Mutations in a minibinder against an Aquabacterium response regulator

Target, a response regulator from Aquabacterium sp. or possibly one domain of it: MADRPTIVSGLTTAPALLDPAAVASPSAPEPGAGVGAEAANVEARRRVEGAVQVLLIEDLPRVQQILRDVVEEPSLYEVCAVADGEAQAIADFDRLQPHAVIIDLKLRQGSGLGFLQAVRARKLAVQPLLIVITNHALPVLETACRQAGADHFLDKSRDLGRLRGLMDQAFGRA

Starting minibinder, 81 residues: EIGVYKDSEYYLILSPEKIGDNYIFRFEVRYGDEVKSLDIPLPKSEEEHEKIVEKSKKYLRRMSSEEAEEFVEFLLKLLNQ

Structure prediction before any mutation:
């Protein structure tokens, strides 16, 4: 039986994620949110030849192996690297230019959200497929991840079986 | 406002807030005398952000004590970057 939380009123210092541009609410479109950018991503993914290169971002070795087992398929999907922290994930992303990234939000160092924000800051003309998979799949975190450019937001305990299908659809391998 | 998880040393408080013409969802973590918060921008559509807030409240209310502690640890890592 889960304990129910008690509400306590209180507001404190401004958070690290509060972006002045988001508060100012300019009418300019968000990066990666436009119809043209989405269409370009879809087209680029359909043109990937050979094995799709996948970066895994996950800090627990047992989960790393589970994700690898779900993702890898000879000639179709190859895990090009596994990063257990945000800084390593950003370095691997820049070095390997993966076509897809599977992202756990909780990491040994930093967070998967920090990784998403770093990729968004690159302002890529064609973004890789970005799939968040997390044990903390609450809707407001999904909102933050999608605003940062995530294409999908999955619950690790329920949605592992959907992962391959989402990749197949995105890369035209169905 | 949504619940406080007072297991051991942490408290979790969630509030939708309006800043100017924008809405945020605030996670507030209390640890002793320290208070840290994470603000997540919400859609400007009132219907849309209210649904996100309501579903998030339901999710948080269903957490076990163990799940809530793990979630608070995650928020603390995110805030300490």

The site includes the target's stretch from His136 to Gln147, rich in nonpolar side chains, the region from Leu105 to Leu113, and parts of the N-terminal segment. The binder faces it with a β-sheet and two helices. All structures and changes in binding come from a computational model, and none is measured. Each variant mutates the current lead, initially the starting design.

Variant 1 is I13L/S56R/F74I/L78F. Binder Ser56 contacts target Val140 and hydrogen-bonds to its backbone, Phe74 rests on target Leu105, Lys106 and His136, Leu78 meets target Leu113, and Ile13 has no stable partner. Predicted affinity is much lower. No reliable pose emerges, possibly because arginine is too large for the space beside target Val140.

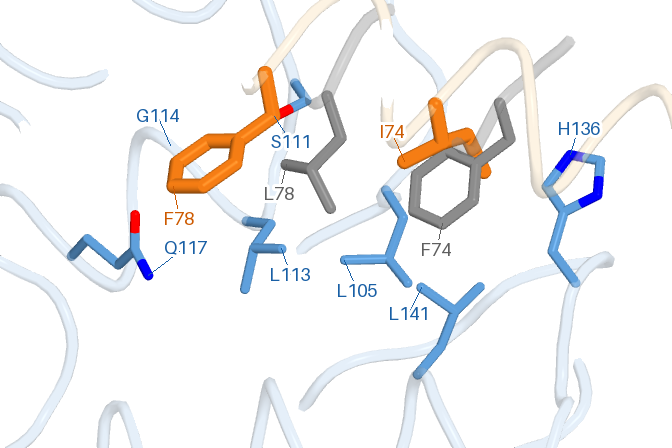
F74I and L78F near target Leu105, Leu113 and His136, with old side chains gray, new ones orange and target residues blue. Dashes in these pictures mark polar contacts in a single prediction; a bond that most other predictions lack is treated as absent in the text.

Variant 2 is F27Y/R61Q/S65W/F71Y. Binder Phe27 covers target Leu138 and Val140, and Phe71 covers target His136, Leu138 and Leu141; the other two make no lasting contact. The combination is expected to reduce affinity. Its pose is uncertain, but both tyrosines would bring hydroxyls to a largely nonpolar patch.

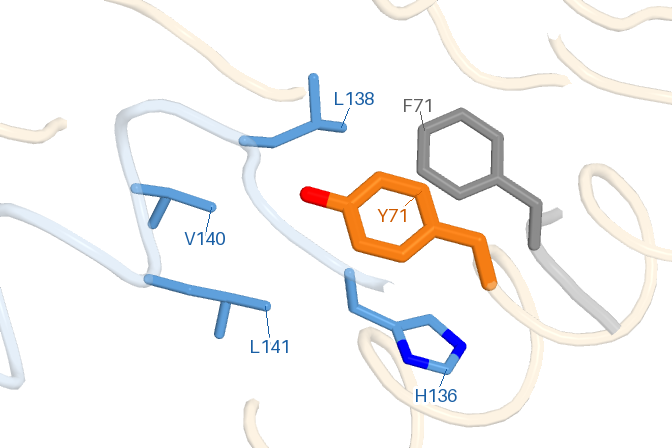
F71Y with target His136, Leu138, Val140 and Leu141.

Variant 3 carries E1Y/I2Y/S37N/P41H. The backbone of binder Pro41 hydrogen-bonds to target Gln147, Ser37 grazes target Thr12 through Ala16, and the first two residues have no steady partners. The set is predicted to diminish binding sharply. No dependable pose results; losing proline's backbone constraint may contribute.

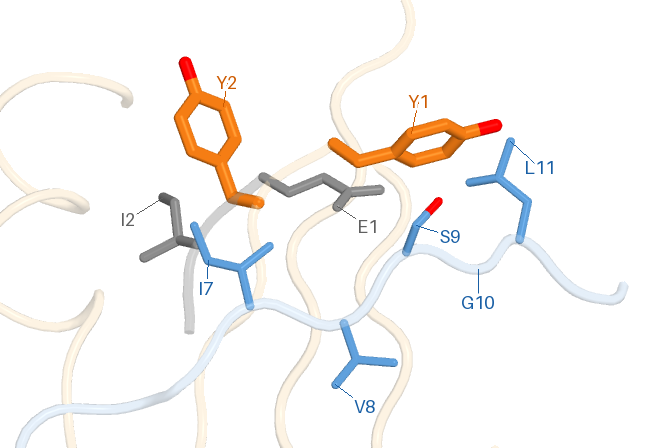
E1Y and I2Y laid onto the earlier pose, near target Ile7 through Leu11.

Variant 4 is I2T/E28V/Y59M/F74L. Binder Tyr59 lies on target Ala137 and Leu138 and hydrogen-bonds to the backbone of target Asn135 and Ala137. Phe74 touches target Leu105, Lys106 and His136, while Ile2 and Glu28 lack stable contacts. Predicted affinity is much higher, and all four mutations enter the current lead.

In the shifted pose, binder Met59 retains only target Leu138, and Leu74 keeps the phenylalanine's partners. Binder Glu73 now packs against target Lys106, and Lys77 gains a hydrogen bond to the backbone of target Arg108. Binder Glu70 loosens from target His136, and Phe71 leaves target Leu141. Slimmer nonpolar side chains may let the helices settle better, although no mutation is tested alone.

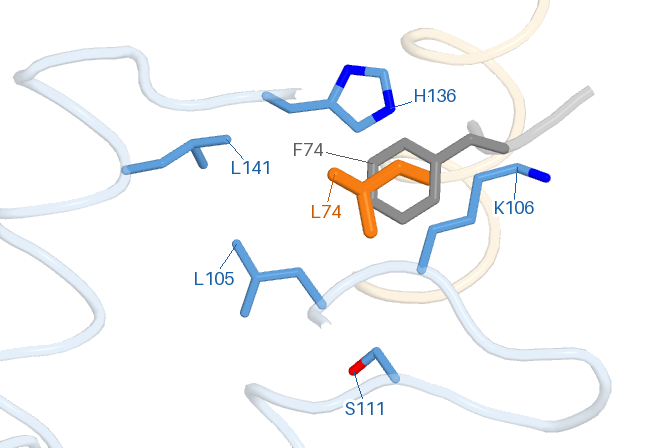
F74L with target Leu105, Lys106 and His136.

Variant 5 is Y10Q/R26F/V28F/E70S. Of these binder residues, only Glu70 reaches the target, brushing Lys106 and His136. A large drop in affinity is predicted. The model finds no reliable pose, and the old contacts do not explain why.

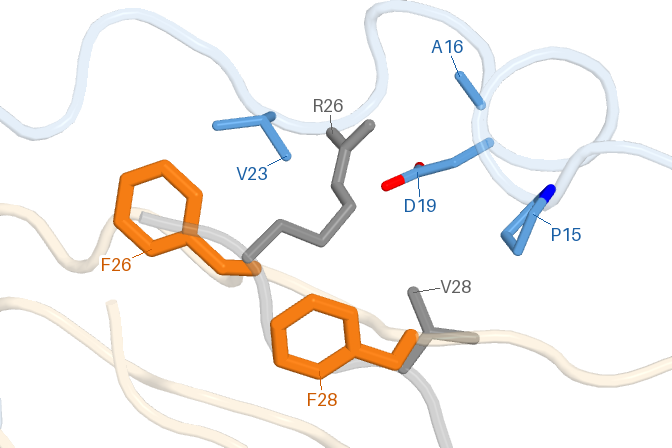
R26F and V28F laid onto the earlier pose, near target Pro15, Asp19 and Val23.

Variant 6 combines Y10H/N22L/F25Q/E70K. Binder Phe25 sits against target Val140, Glu70 skims target Lys106 and His136, and the others have no regular contact. This is expected to reduce affinity greatly. The pose is unresolved, but glutamine would weaken a hydrophobic contact, and the new lysine could repel target Lys106.

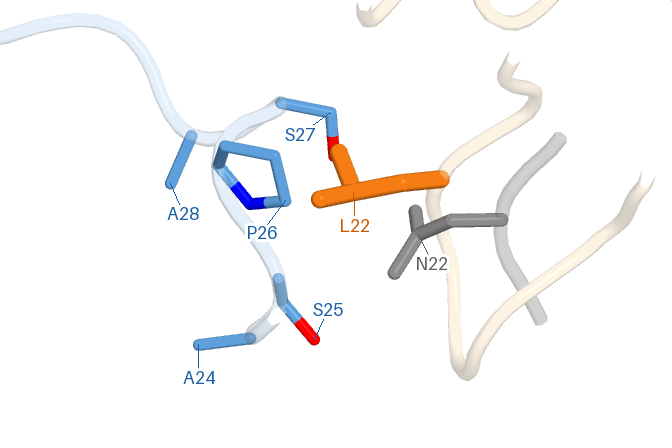
N22L laid onto the earlier pose, near target Ala24 through Ala28.

Variant 7 is Y10S/L60K/L74S/Q81N. Binder Leu60 touches target Leu138, Leu74 meets target Leu105, Lys106 and His136, Gln81 hydrogen-bonds to target Ser111, and Tyr10 has no steady partner. Predicted affinity falls far below that of the current lead. No credible pose is found, plausibly because polar side chains replace both interface leucines.

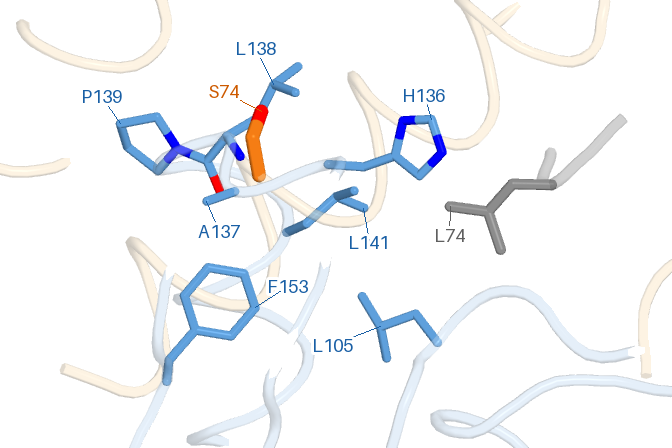
L74S laid onto the earlier pose, near target Leu105, His136 and Leu141.

Variant 8 carries L14V/N22L/K55V/M59V. Binder Lys55 lies against target Pro139 and Met59 against target Leu138; the other two make no stable contact. The mutations are predicted to diminish binding greatly. The pose is uncertain, though valine is short and a poor helix former, and may suit neither position 55 nor 59.

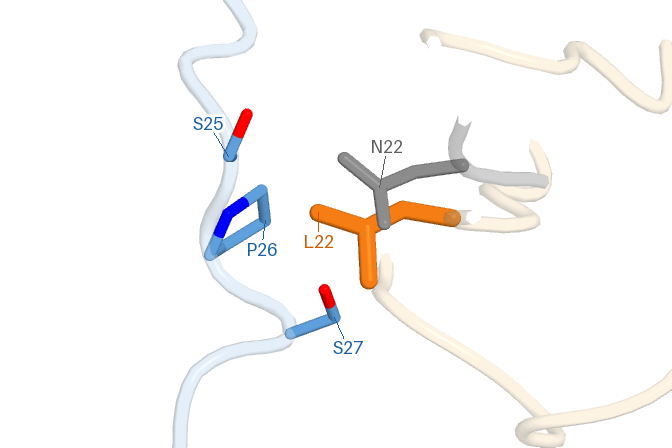
N22L laid onto the earlier pose, near target Ser25, Pro26 and Ser27.

Variant 9 is Y10A/R26Y/I52V/E70D. Binder Ile52 contacts target Pro139 and Val140, Glu70 lightly touches target Lys106 and His136, and the others lack lasting contacts. Predicted affinity is much lower. Binder Asp70 nevertheless forms a salt bridge with target Lys106 and a hydrogen bond with target His136. The pose moves, and binder Glu73 stops packing against that lysine. Binder Val52 keeps its partners but may fill the space less well.

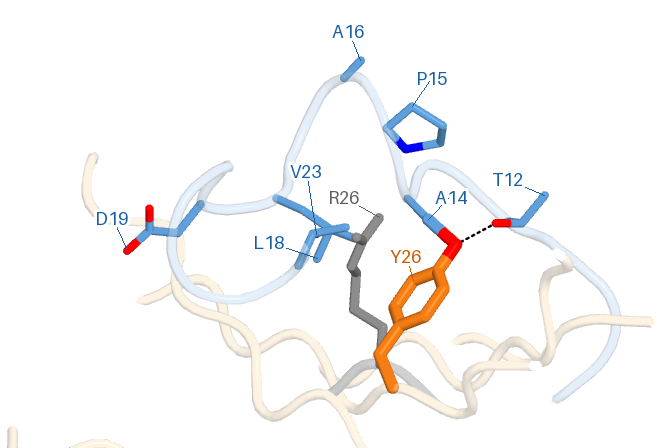
R26Y with target Pro15, Leu18, Asp19 and Val23.

Variant 10 is D39K/I40L/P41L/E73D. Binder Asp39 grazes target Val23, Ile40 rests on target Val140 and Ala144, Pro41 touches target Pro26, and Glu73 forms a salt bridge with target Lys106. The set is expected to reduce affinity substantially. No trustworthy pose emerges. The remodelled strand may fit poorly, and the shorter aspartate may not reach the lysine.

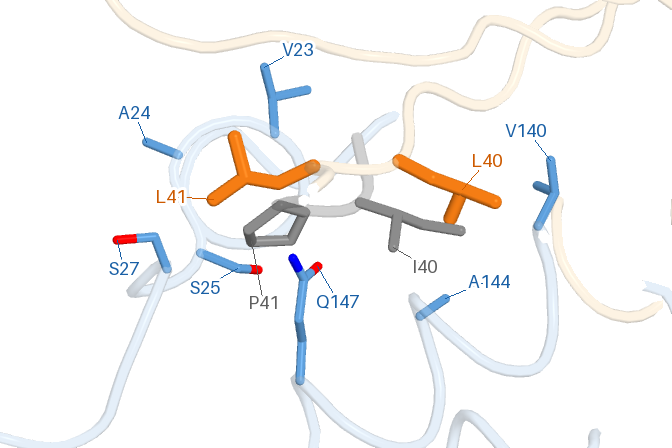
P41L and I40L with target Val23, Val140, Ala144 and Gln147.

Variant 11 combines I13A/I52V/M59G/E70S. Binder Ile52 meets target Pro139 and Val140, Met59 meets target Leu138, Glu70 brushes target Lys106 and His136, and Ile13 has no stable partner. The model predicts much lower affinity. As the pose shifts, binder Ser70 hydrogen-bonds to target Lys106 and His136, Pro43 reaches target Thr143, and Met63 reaches target Leu138. Binder Val52 keeps its partners, but Gly59 nearly loses target Leu138. Thinner packing and a glycine within the helix probably outweigh the gains.

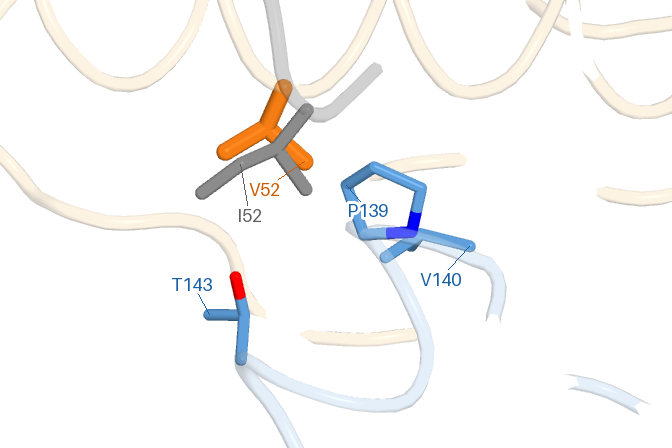
I52V with target Pro139, Val140 and Thr143.

Variant 12 is L12Y/I13M/E17Q/R26F, all at binder strand positions without steady target contact. It is predicted to diminish binding markedly. In the altered pose, binder Phe26 reaches target Leu18 and Met59 adds target Ala137, so the contacts do not account for the loss.

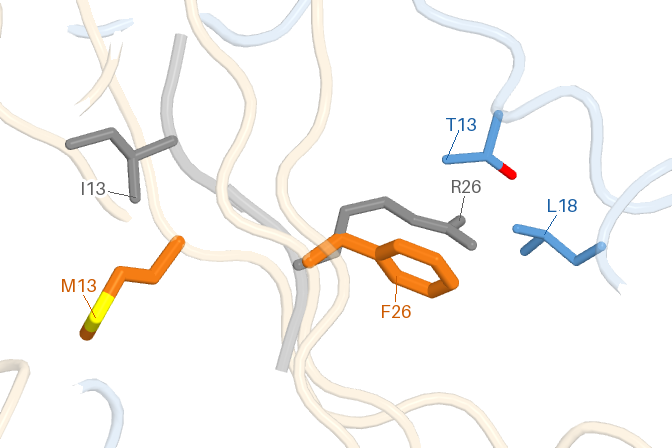
R26F and I13M near target Thr13 and Leu18, with the old binder laid onto the new pose.

Variant 13 carries E9K/R61A/E70S/L78I. Binder Glu70 skims target Lys106 and His136, Leu78 contacts target Leu113, and the others have no regular partner. The combination is expected to enhance affinity and becomes the current lead. The pose adjusts: binder Ser70 hydrogen-bonds to target Lys106 and His136, Ile78 stays on target Leu113, and Phe71 regains target Leu141. These contacts may explain the gain, but E70S also appears in variants 5 and 11, so it does not guarantee one.

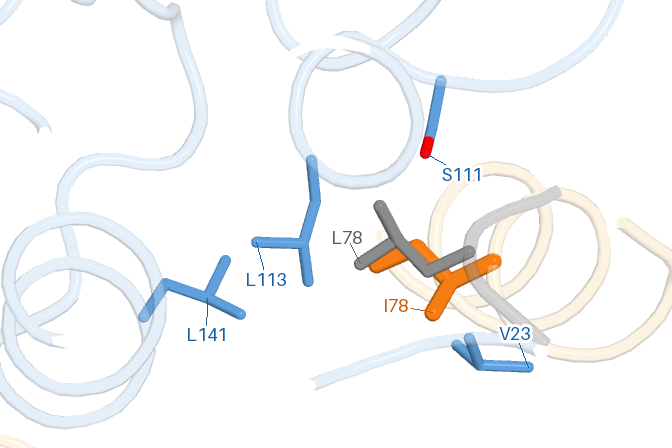
L78I with target Ser111, Leu113 and Leu141.

Variant 14 is F27I/V28Q/I40N/F71L. Binder Phe27 touches target Val140, Val28 grazes target Pro15, Ile40 covers target Val140 and Ala144, and Phe71 covers target His136, Leu138 and Leu141. Predicted affinity is far lower. The pose shifts, with binder Ile27 still on target Val140 and Gln28 out of contact. Binder Asn40 gains a hydrogen bond to the backbone of target Val140, while Ser56 loses its own. Binder Leu71 adds a backbone hydrogen bond to target His136 but misses target Leu141. The new polar contacts apparently cannot replace the lost hydrophobic packing.

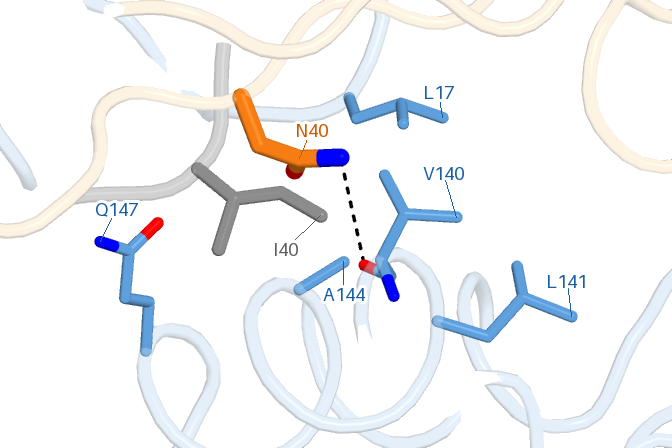
I40N with target Val140, Ala144 and Gln147.

Variant 15 is L38R/P41Y/S56R/K77T. Binder Leu38 brushes target Val23, and Pro41 engages target Pro26 and Gln147. Binder Ser56 hydrogen-bonds to the target backbone at Val140, as Lys77 does at Leu107 and Arg108. A steep decline in affinity is predicted, and no pose is reliable. Arginine may again crowd position 56, and threonine probably lacks lysine's reach.

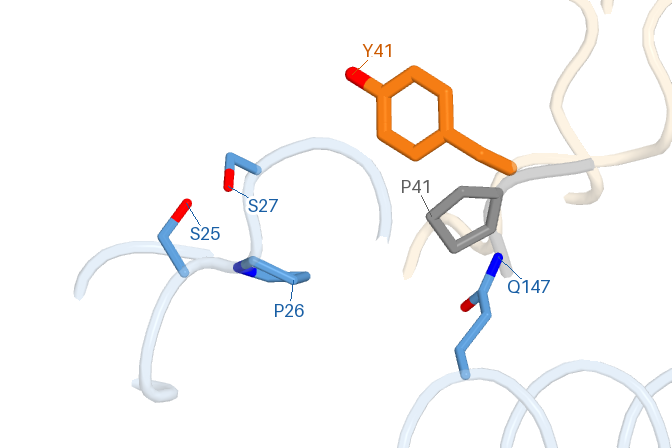
P41Y with target Pro26 and Gln147.

Variant 16 combines Y5F/F27H/F71Y/L74I. Binder Tyr5 touches target Pro5, and Phe27 touches target Val140. Binder Phe71 and Leu74 share target His136, the former also meeting target Leu138 and Leu141, the latter target Leu105 and Lys106. This is expected to reduce affinity sharply. The pose is unresolved; as in variant 2, added polarity at positions 27 and 71 is a plausible cause.

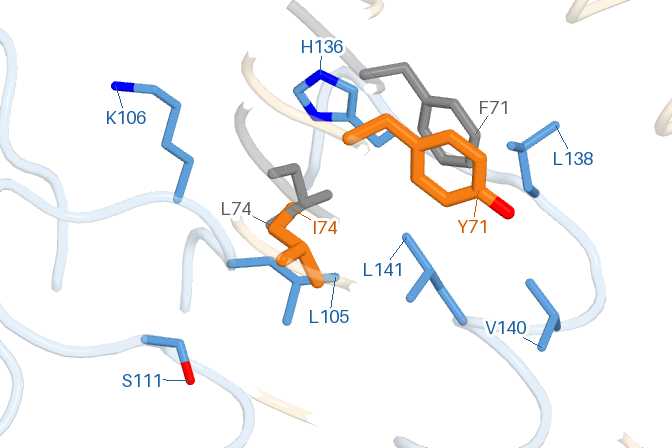
L74I and F71Y with target Leu105, His136, Leu138 and Leu141.

Variant 17 is Y5F/K6S/S56T/L60I. Binder Tyr5 contacts target Pro5, Lys6 has no steady partner, Ser56 packs against and hydrogen-bonds to target Val140, and Leu60 meets target Leu138. The set is predicted to boost binding, and all four mutations are kept. The pose shifts, yet binder Phe5, Thr56 and Ile60 preserve those contacts, and Ser6 just reaches target Val8. Threonine retains the hydroxyl and adds a methyl group, which may improve the fit, although its contribution is not isolated.

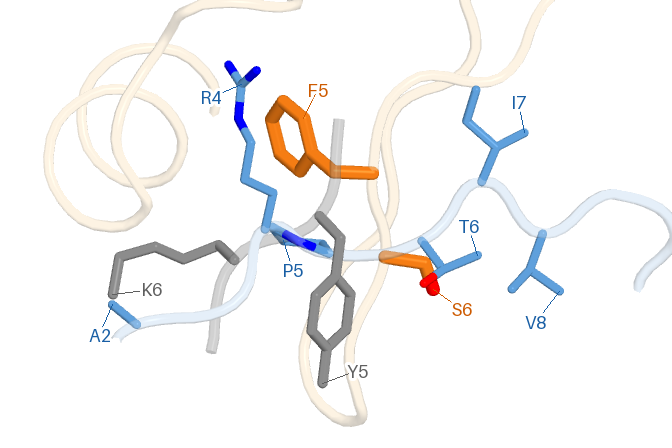
Y5F and K6S with target Pro5 and Val8.

Variant 17 is the best design overall. It accumulates the mutations of variants 4, 13 and 17, and has a confidently modelled interface and much higher predicted affinity than the start.

Final sequence: ETGVFSDSKYYLILSPEKIGDNYIFRFVVRYGDEVKSLDIPLPKSEEEHEKIVEKTKKMIARMSSEEAESFVELLLKILNQ

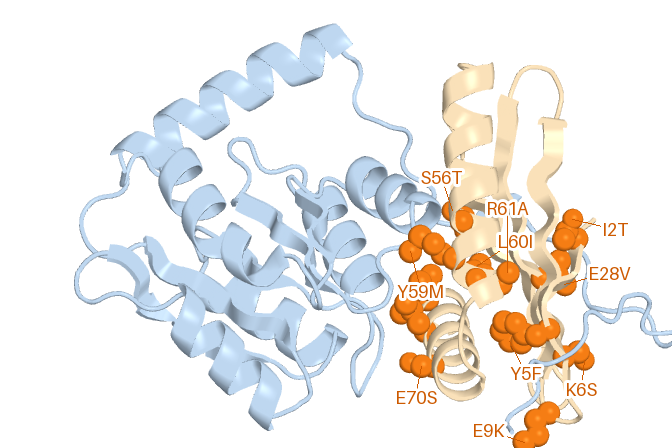
The final complex, with the target pale blue, the binder pale orange and side chains that differ from the start as orange spheres.

Because mutations come in groups, preferences at single positions remain inferences. The predictions favor close hydrophobic coverage of target Leu138 through Leu141. Binder Phe25, Phe27, Ile40 and Ile52 surround target Val140; Met59, Ile60 and Met63 cover target Leu138; and Phe71 spans target His136, Leu138 and Leu141. Nearby, they favor leucine at binder position 74, against target Leu105, and leucine or isoleucine at 78, against target Leu113.

The favored polar contacts depend on size and reach: a small hydroxyl side chain at binder position 56 for the backbone of target Val140, serine at 70 for target Lys106 and His136, glutamate at 73 for target Lys106, and lysine at 77 for the backbone of target Leu107 and Arg108. Binder Pro41 supplies a backbone hydrogen bond to target Gln147.

The predictions argue against polar replacements at binder positions 25, 27, 40, 60, 71 and 74, arginine at 56, isoleucine at 74, short side chains at 52 and 59, and replacing Pro41. They do not favor extra hydrogen bonds or salt bridges gained at the expense of hydrophobic packing.